Researcher: The target is the bacterial antirestriction protein ArdA, or possibly one domain of it, and the binder is a nanobody.

Target sequence: MRNHYHATPYDISAPGFSFTDYDDYLAQVRTCRNDHGDPVEEFSLHMVDGDNEVLFNALEISQATLEQWFTDFEPLAGDDLIKAIYLSEYVTGDMADILDWLDEVSIFEGDAEAFIIDYIEDCGLLDDMPENLQHYFDTEAFARSLLLGGDITEVNIMGSTYIVREN

Starting nanobody: EVQLVESGGGLVQTGDSLRLSCAASGSLSSFILMAWFRQAPGKQRELVARVDFDDRTIYADFAKVRFTISRDTAKQTVYLQMSSLRPEDTAVYYCAVLLLSGPYWGQGTQVTVSS

Co-folded model of the target and the binder:
């Protein structure tokens, strides 16, 4: 499904237009005129329909950054989409840094305690311990200590809770 | 990355004591747990003792009375004090540490207890 966008002119006498890709945008912006026949070149941009509107808004996409949005950011999906939203909202305003740092973060869908439980089980160290002793680990307290110390960050993105770790 | 080196093993007689040491290279600043395991020939590796991030200690039943786990944070070292050793304690003893970057194991130190 294609994302749908709208360009709204600052000149209220000019019509806006909808577009779905960068070439479509370029073609339409070149022909936009106000009711005096003058060219209109300044627009605000909005995603009207699409799965990655949160990222579009977080990056504050403008006419100056629209080409890079379509080239490098609109294609992001799955974990990379979540990572990009995290980086844009909490770490940096620089689009190049976000792209460079996608591999520098790890994400887990769930809260901090769920993350710790999953991590300990996945490491295999518990397999060498009696099952009754595995339950004595204070998972909630450890998760809280990691959050307070900044080793992990708990965020809500697009309605889900994620744990983010910087590598 | 963390490397673990065990030391202090050797050949001793029934009733002797030994102190095993596990020195870590690299930071242990967010460890989840540290543990000693042992593996005798032909047996599965088994927990001896562990210390958790909150300094709680947990022991296997055979170790509760005779063995003590401790650590020295400044030296980044974990110890296993073993007393009243028996021939059935003969095994390779392994140090393990669980960090968020993964589990790490030492190469092991041999403890042999003669009758």
């Amino acid at each position: 499904m294609r994302n749908h966008y709208h360009a709204t002119p600052y000149d209220i006498s000019a019509p806006g237009f909808s577009f779905t890709d960068y070439d479509d945008y370029l073609a339409q912006v070149r022909t936009c005129r106000n009711d005096h026949g003058d060219p209109v070149e300044e627009f605000s941009l909005h995603m009207v329909d699409g799965d990655n509107e949160v990222l579009f808004n977080a990056l504050e996409i403008s006419q100056a950054t629209l080409e890079q949005w379509f080239t490098d950011f609109e294609p992001l999906a799955g974990d990379d989409l979540i990572k990009a939203i995290y980086l844009s909202e909490y770490v940096t305003g620089d689009m190049a840094d976000i792209l460079d740092w996608l591999d520098e973060v790890s994400i887990f869908e769930g809260d901090a305690e769920a993350f710790i439980i999953d991590y300990i089980e996945d490491c295999g160290l518990l397999d060498d311990m009696p099952e009754n002793l595995q339950h004595y680990f204070d998972t909630e307290a450890f998760a809280r200590s990691l959050l307070l110390g900044g080793d992990i960050t708990e965020v809500n993105i697009m309605g889900s809770t994620y744990i983010v770790r910087e590598n | 990355e963390v490397q673990l080196v065990e030391s202090g093993g050797g050949l001793v007689q029934t009733g002797d004591s030994l102190r095993l040491s596990c020195a870590a290279s690299g930071s242990l600043s967010s460890f989840i747990l540290m543990a000693w395991f042992r593996q005798a020939p032909g047996k599965q590796r088994e927990l001896v003792a562990r210390v958790d991030f909150d300094d709680r200690t947990i022991y296997a039943d055979f170790a509760k009375v005779r063995f003590t786990i401790s650590r020295d944070t400044a030296k980044q070292t974990v110890y296993l004090q073993m007393s009243s050793l028996r021939p059935e304690d003969t095994a390779v003893y392994y140090c393990a540490v669980l960090l968020l970057s993964g589990p790490y194991w030492g190469q092991g130190t041999q403890v042999t207890v003669s009758s």

How does this design sit on the target?

Modeller: The structures and outcomes here are model predictions, so experiments could show different effects on binding. Numbering is sequential along each chain, without an antibody scheme.

The nanobody covers a largely hydrophobic patch bordered by acidic residues. Its CDR1 residue I32 rests against target Y119, I120, F137 and F142. CDR2 meets the target from M129 to F142, while the CDR3 backbone hydrogen bonds to target Y119 and R165. The framework takes part too: F37, L47 and W105 lie along the target loop from L125 to P130, and R45 forms a salt bridge with target D128.

Researcher: Binder L33 in CDR1 lies against target L125 and M129, while D55 in CDR2 has no lasting contact. What happens with L33->R and D55->G?

Modeller: The calculation strongly disfavors this variant and gives no reliable pose. A charged arginine probably suits those nonpolar neighbors poorly, though the glycine could contribute as well.

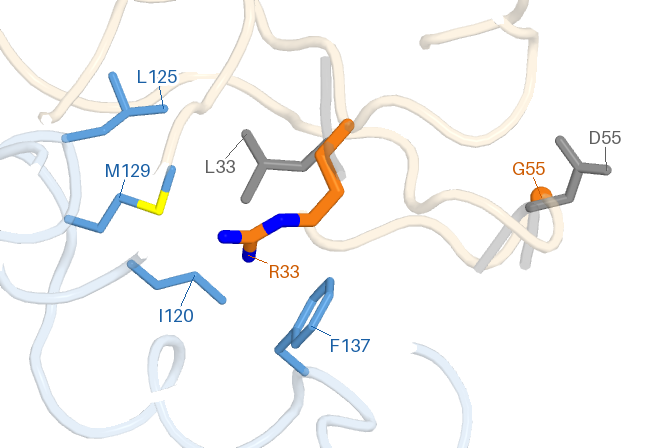
L33->R with D55->G, overlaid on the earlier pose near target I120, L125, M129 and F137, with old side chains gray, new ones orange and target residues blue. Only one of the repeated predictions is pictured each time, with dashes for its possible hydrogen bonds; the text goes by what most predictions agree on, which may be fewer bonds.

Researcher: What about L33->E at that same spot, along with G102->S in CDR3? The glycine's backbone hydrogen bonds to target Y119.

Modeller: This pair is also strongly disfavored, and its placement is uncertain. Burying either charge at position 33 may be costly, but serine could also disturb the CDR3 backbone.

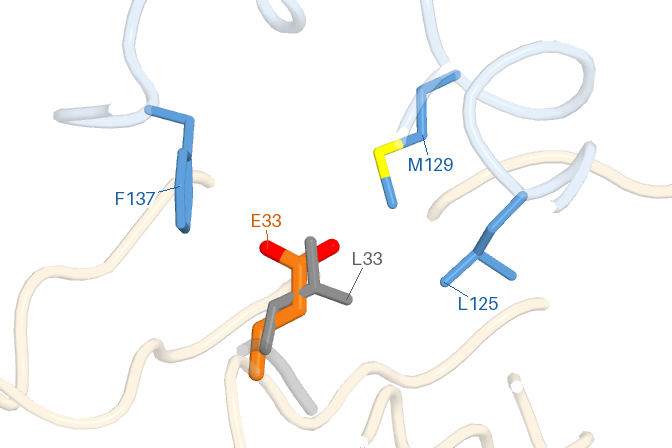
L33->E overlaid on the earlier pose, with target L125, M129 and F137.

Researcher: Binder L100 touches target F115 and L146, and its backbone bonds to Y119 and R165. How does L100->I fare?

Modeller: It is heavily disfavored, with no dependable model of the complex. Isoleucine is just as hydrophobic but branches next to the backbone, which may upset both the fit and those hydrogen bonds.

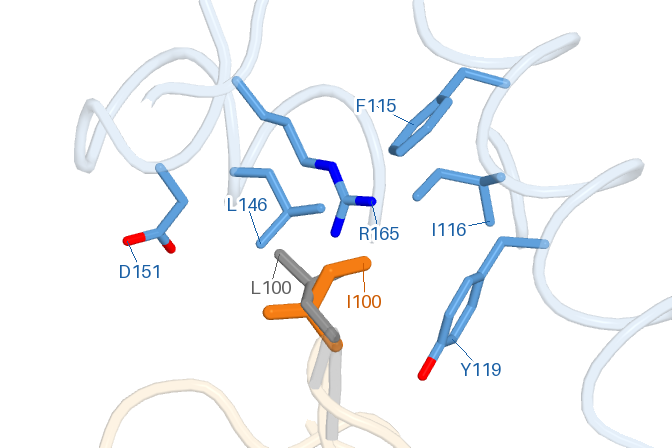
L100->I with target F115, I116, Y119, L146, D151 and R165.

Researcher: And P103->T in CDR3, where the proline only grazes target C123?

Modeller: The calculation disfavors it. Threonine merely brushes target C123 and L125, and binder L98 loses its packing against Y119. The replacement may give up proline's rigidity without adding a useful contact.

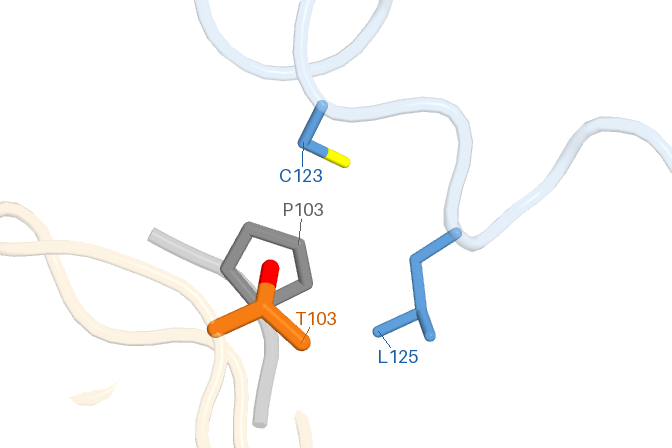
P103->T beside target C123 and L125.

Researcher: Binder S30 hydrogen bonds to target D151, and binder D52 sits against target F137. What do S30->G and D52->Y do together?

Modeller: They are strongly disfavored, and no clear pose emerges. Glycine lacks the hydroxyl that could bond to D151, and tyrosine may crowd F137. Either could be responsible.

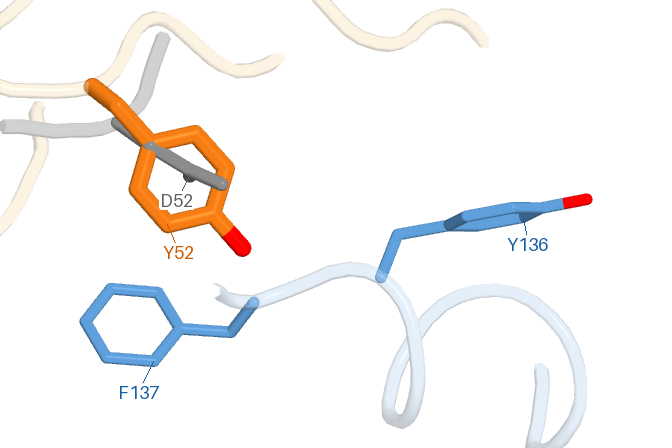
D52->Y overlaid on the earlier pose, next to target Y136 and F137.

Researcher: Binder S101 makes only light contact with target Y119. What about S101->F?

Modeller: The variant is disfavored by a wide margin and cannot be placed with confidence. A large ring may not fit in this stretch of CDR3, whose backbone runs close to the target.

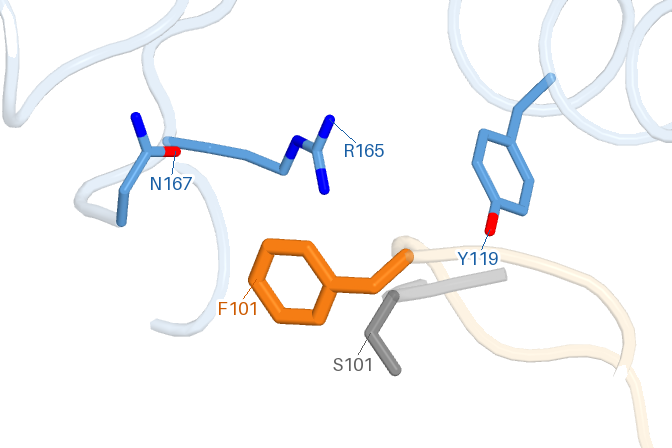
S101->F overlaid on the earlier pose, with target Y119, R165 and N167.

Researcher: In CDR1, F31 just brushes target F142. How does F31->P compare?

Modeller: The calculation has no real preference, so the starting design remains the current lead. Proline makes the same glancing contact, suggesting that the aromatic ring adds little here.

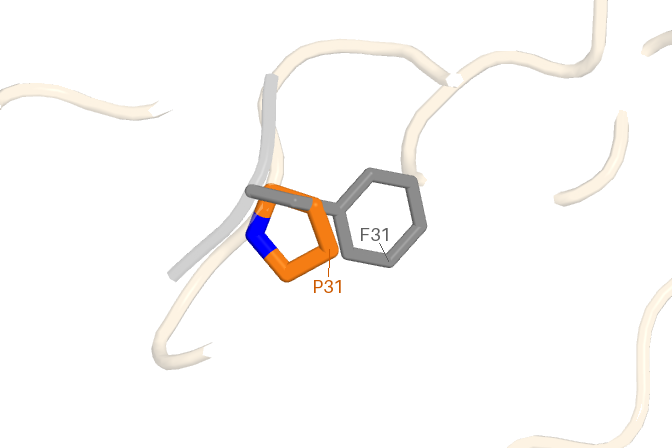
F31->P, with no target residue near enough to be drawn.

Researcher: Suppose that same phenylalanine takes F31->L, together with L33->M at the leucine lying against target L125 and M129?

Modeller: This variant is favored and becomes the current lead, carrying both replacements forward. L31 still only skims target F142. M33 now packs against F137 instead of L125 and M129, and binder L47 loses contact with P130. A flexible, nonpolar methionine may adapt well to this patch, but neither replacement can be credited alone.

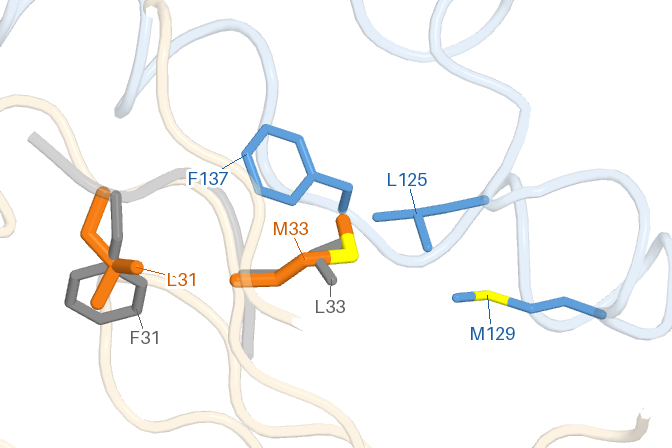
L33->M and F31->L, with target L125, M129 and F137.

Researcher: On that new lead, binder D52 still rests on target F137. What does D52->N do?

Modeller: Although the size hardly changes, the calculation strongly disfavors it and yields no trustworthy pose. Packing against F137 does not explain this. The carboxylate might help hold the nanobody's own loops in shape.

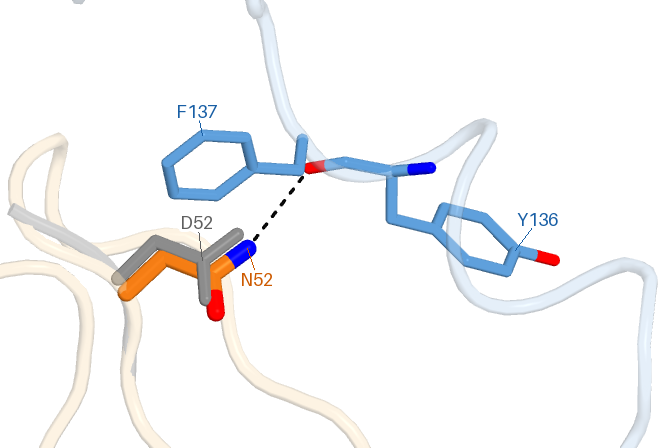
D52->N near target Y136 and F137.

Researcher: In the current lead, R56 bonds to the backbone of target Y136 and forms a salt bridge with D138, while G102 keeps its backbone bond to Y119. What about R56->M with G102->Y?

Modeller: The combination is heavily disfavored, leaving the pose unresolved. Methionine cannot reproduce arginine's polar interactions, and tyrosine adds bulk where there was no side chain. Their effects cannot be separated.

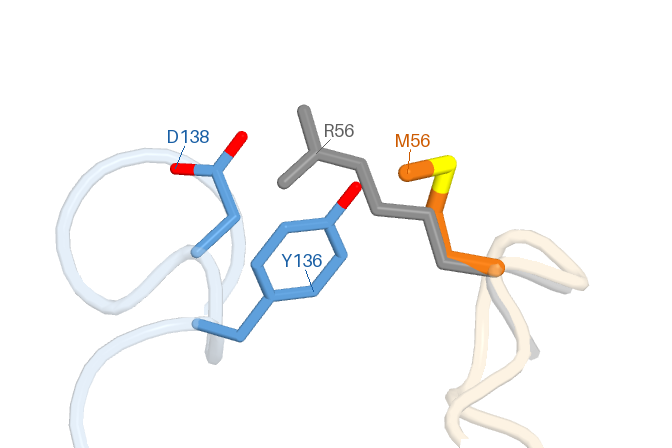
R56->M overlaid on the earlier pose, with target Y136 and D138.

Researcher: Binder F53 nestles against target F137, D138, A141 and F142. How does F53->T come out?

Modeller: It is strongly disfavored, again without a credible pose. Threonine is probably too small and polar to cover this mostly aromatic surface.

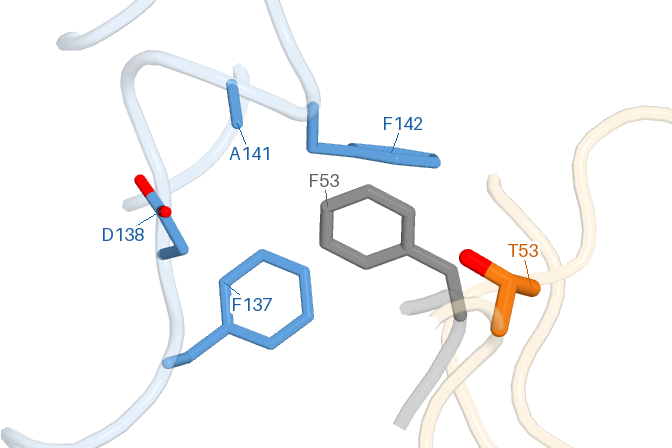
F53->T overlaid on the earlier pose, with target F137, D138, A141 and F142.

Researcher: What about D52->G, at the aspartate against target F137, plus Y59->V, at a CDR2 tyrosine that grazes target L133?

Modeller: The calculation weighs heavily against them. G52 hardly reaches F137, and V59 has no persistent contact. Binder I58 loses L133 and the R45 salt bridge with D128 disappears, although binder D54 also leaves the like charge of D138. Tyrosine, asparagine and glycine at position 52 all remove the carboxylate, which fits a structural role for it, but only asparagine isolates the effect.

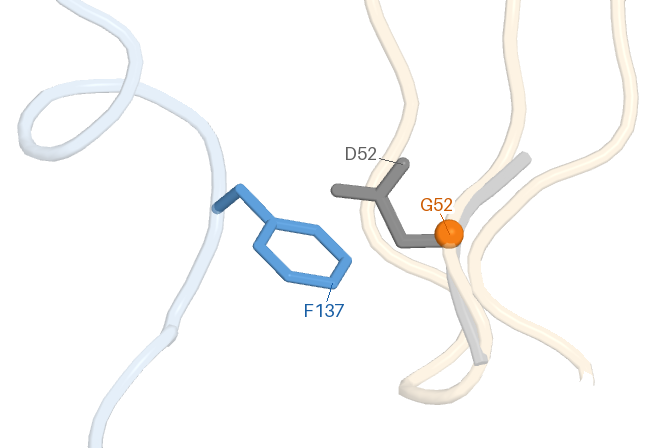
D52->G beside target F137.

Researcher: Binder M33 packs against target F137, and D55 still has no regular partner. What happens with M33->L and D55->G?

Modeller: That variant is disfavored. The nanobody adopts a different pose, with L33 lightly touching target A141, F142 and S145 and G55 making no stable contact. This is consistent with methionine helping, but the glycine could instead be altering CDR2.

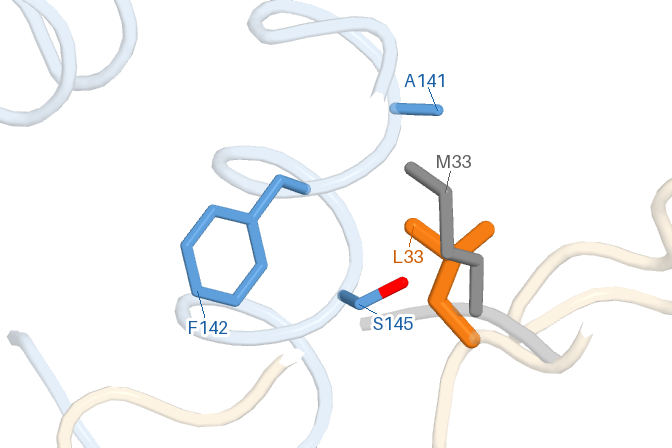
M33->L with target A141, F142 and S145, the old binder overlaid on the new pose.

Researcher: And G102->F alone, at the glycine whose backbone bonds to target Y119?

Modeller: It is strongly disfavored, with no convincing placement. This time the effect belongs to position 102. Since the serine and tyrosine variants fare similarly, the loop may need glycine's small size or backbone freedom.

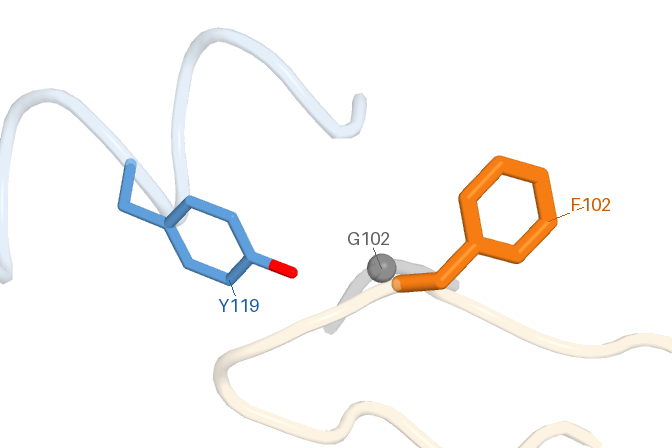
G102->F next to target Y119.

Researcher: CDR3 residue L98 sits among target Y119, I120, C123 and L125. What is the result of L98->Q?

Modeller: The calculation disfavors it. Glutamine hydrogen bonds to Y119 and the L125 backbone and still packs against C123 and L125, while binder A96 and P103 gain contact with L125. However, I120 is no longer touched by this side chain, binder M33 loses F137, F53 loses D138, and G102 loses its bond to Y119. The new hydrogen bonds apparently do not repay the disturbance to a nonpolar site.

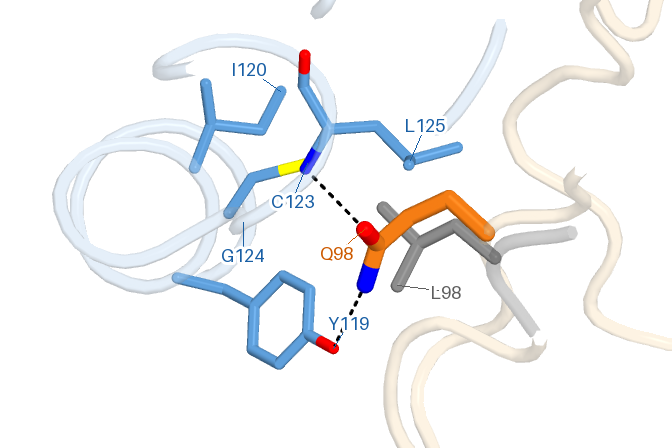
L98->Q among target Y119, I120, C123, G124 and L125.

Researcher: In the current lead, P103 rests against target C123. How does P103->K fare?

Modeller: It is favored by the calculation and is carried forward in the current lead. Lysine hydrogen bonds to the backbone of target G124, packs along L125 and forms a salt bridge with D128. Binder M33 shifts from F137 to M129, L47 regains P130 and W105 meets D128, while I32 loses Y119 and I120. Lysine probably succeeds where threonine does not because its long chain can cross L125 and bring a positive charge to the acidic loop.

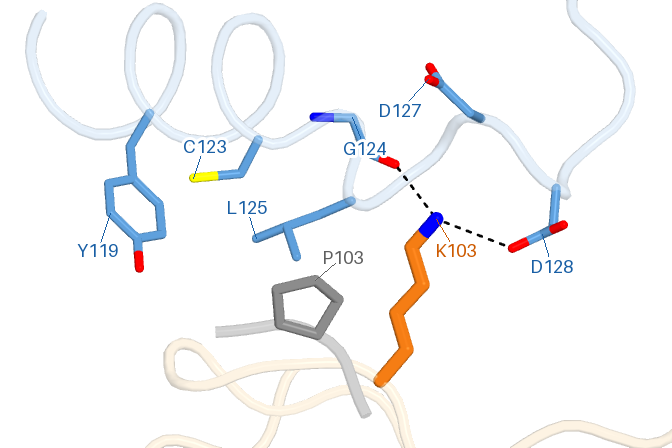
P103->K with target Y119, C123, G124, L125, D127 and D128.

Researcher: Binder F53 now contacts target F137, A141 and F142, and L99 only skims L125. What about F53->W with L99->E?

Modeller: The pair is disfavored. Tryptophan keeps those contacts and adds S145, and the E99 backbone bonds to Y119. Binder I32 regains Y119 and I120, M33 trades M129 for L125, and W105 loses D128. The contacts offer no clear explanation, though the larger ring or another negative charge near an acidic target could be the cost.

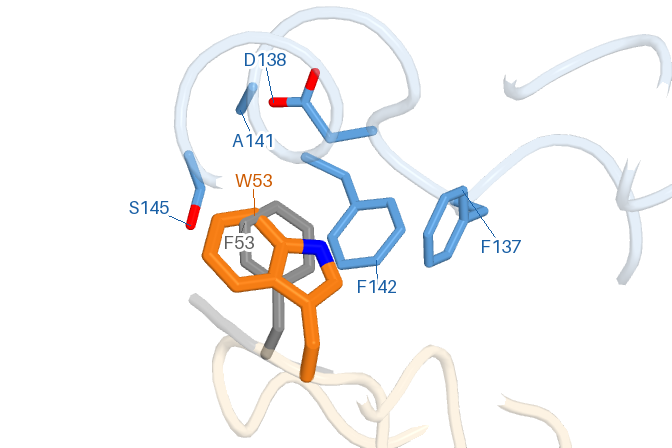
F53->W with target F137, D138, A141, F142 and S145.

Researcher: Which design is best overall, and what does this target want from a binder?

Modeller: The best carries F31->L, L33->M and P103->K. The calculation strongly favors it over the start, although its predicted interface is only moderately confident.

Final nanobody: EVQLVESGGGLVQTGDSLRLSCAASGSLSSLIMMAWFRQAPGKQRELVARVDFDDRTIYADFAKVRFTISRDTAKQTVYLQMSSLRPEDTAVYYCAVLLLSGKYWGQGTQVTVSS

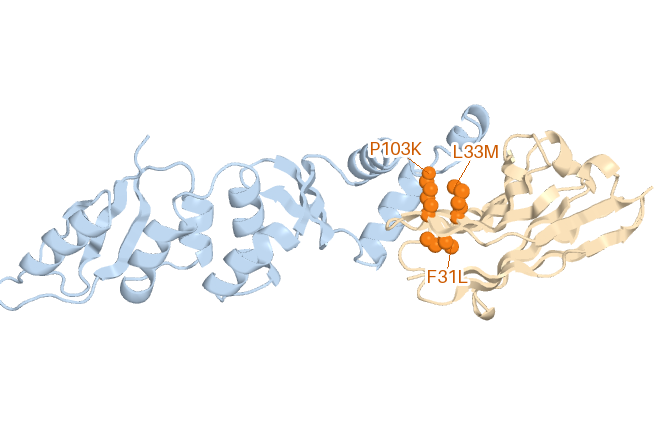
The whole final complex, with the target pale blue, the binder pale orange and side chains that differ from the start as orange spheres.

The predictions favor nonpolar coverage of the hydrophobic patch, with polar partners at its edge. Binder I32 and F53 cover target F137 and F142, while M33, F37, L47 and R50 gather around M129, and I58 meets L133 and Y136. At the edge, binder S30 bonds to D151, and position 103 favors a long, positive side chain that reaches D128.

In CDR3, the predictions favor leucine at 98 and 100, a small residue at 101 and glycine at 102, probably to keep the loop seated against target Y119. They also favor keeping aspartate at 52, whereas position 31 appears tolerant. They argue against branching next to the backbone at 100, aromatic rings at 101 or 102, a small polar residue at 53 and, less certainly, a charge at 33. Extra contacts alone do not ensure better predicted binding when they displace existing ones.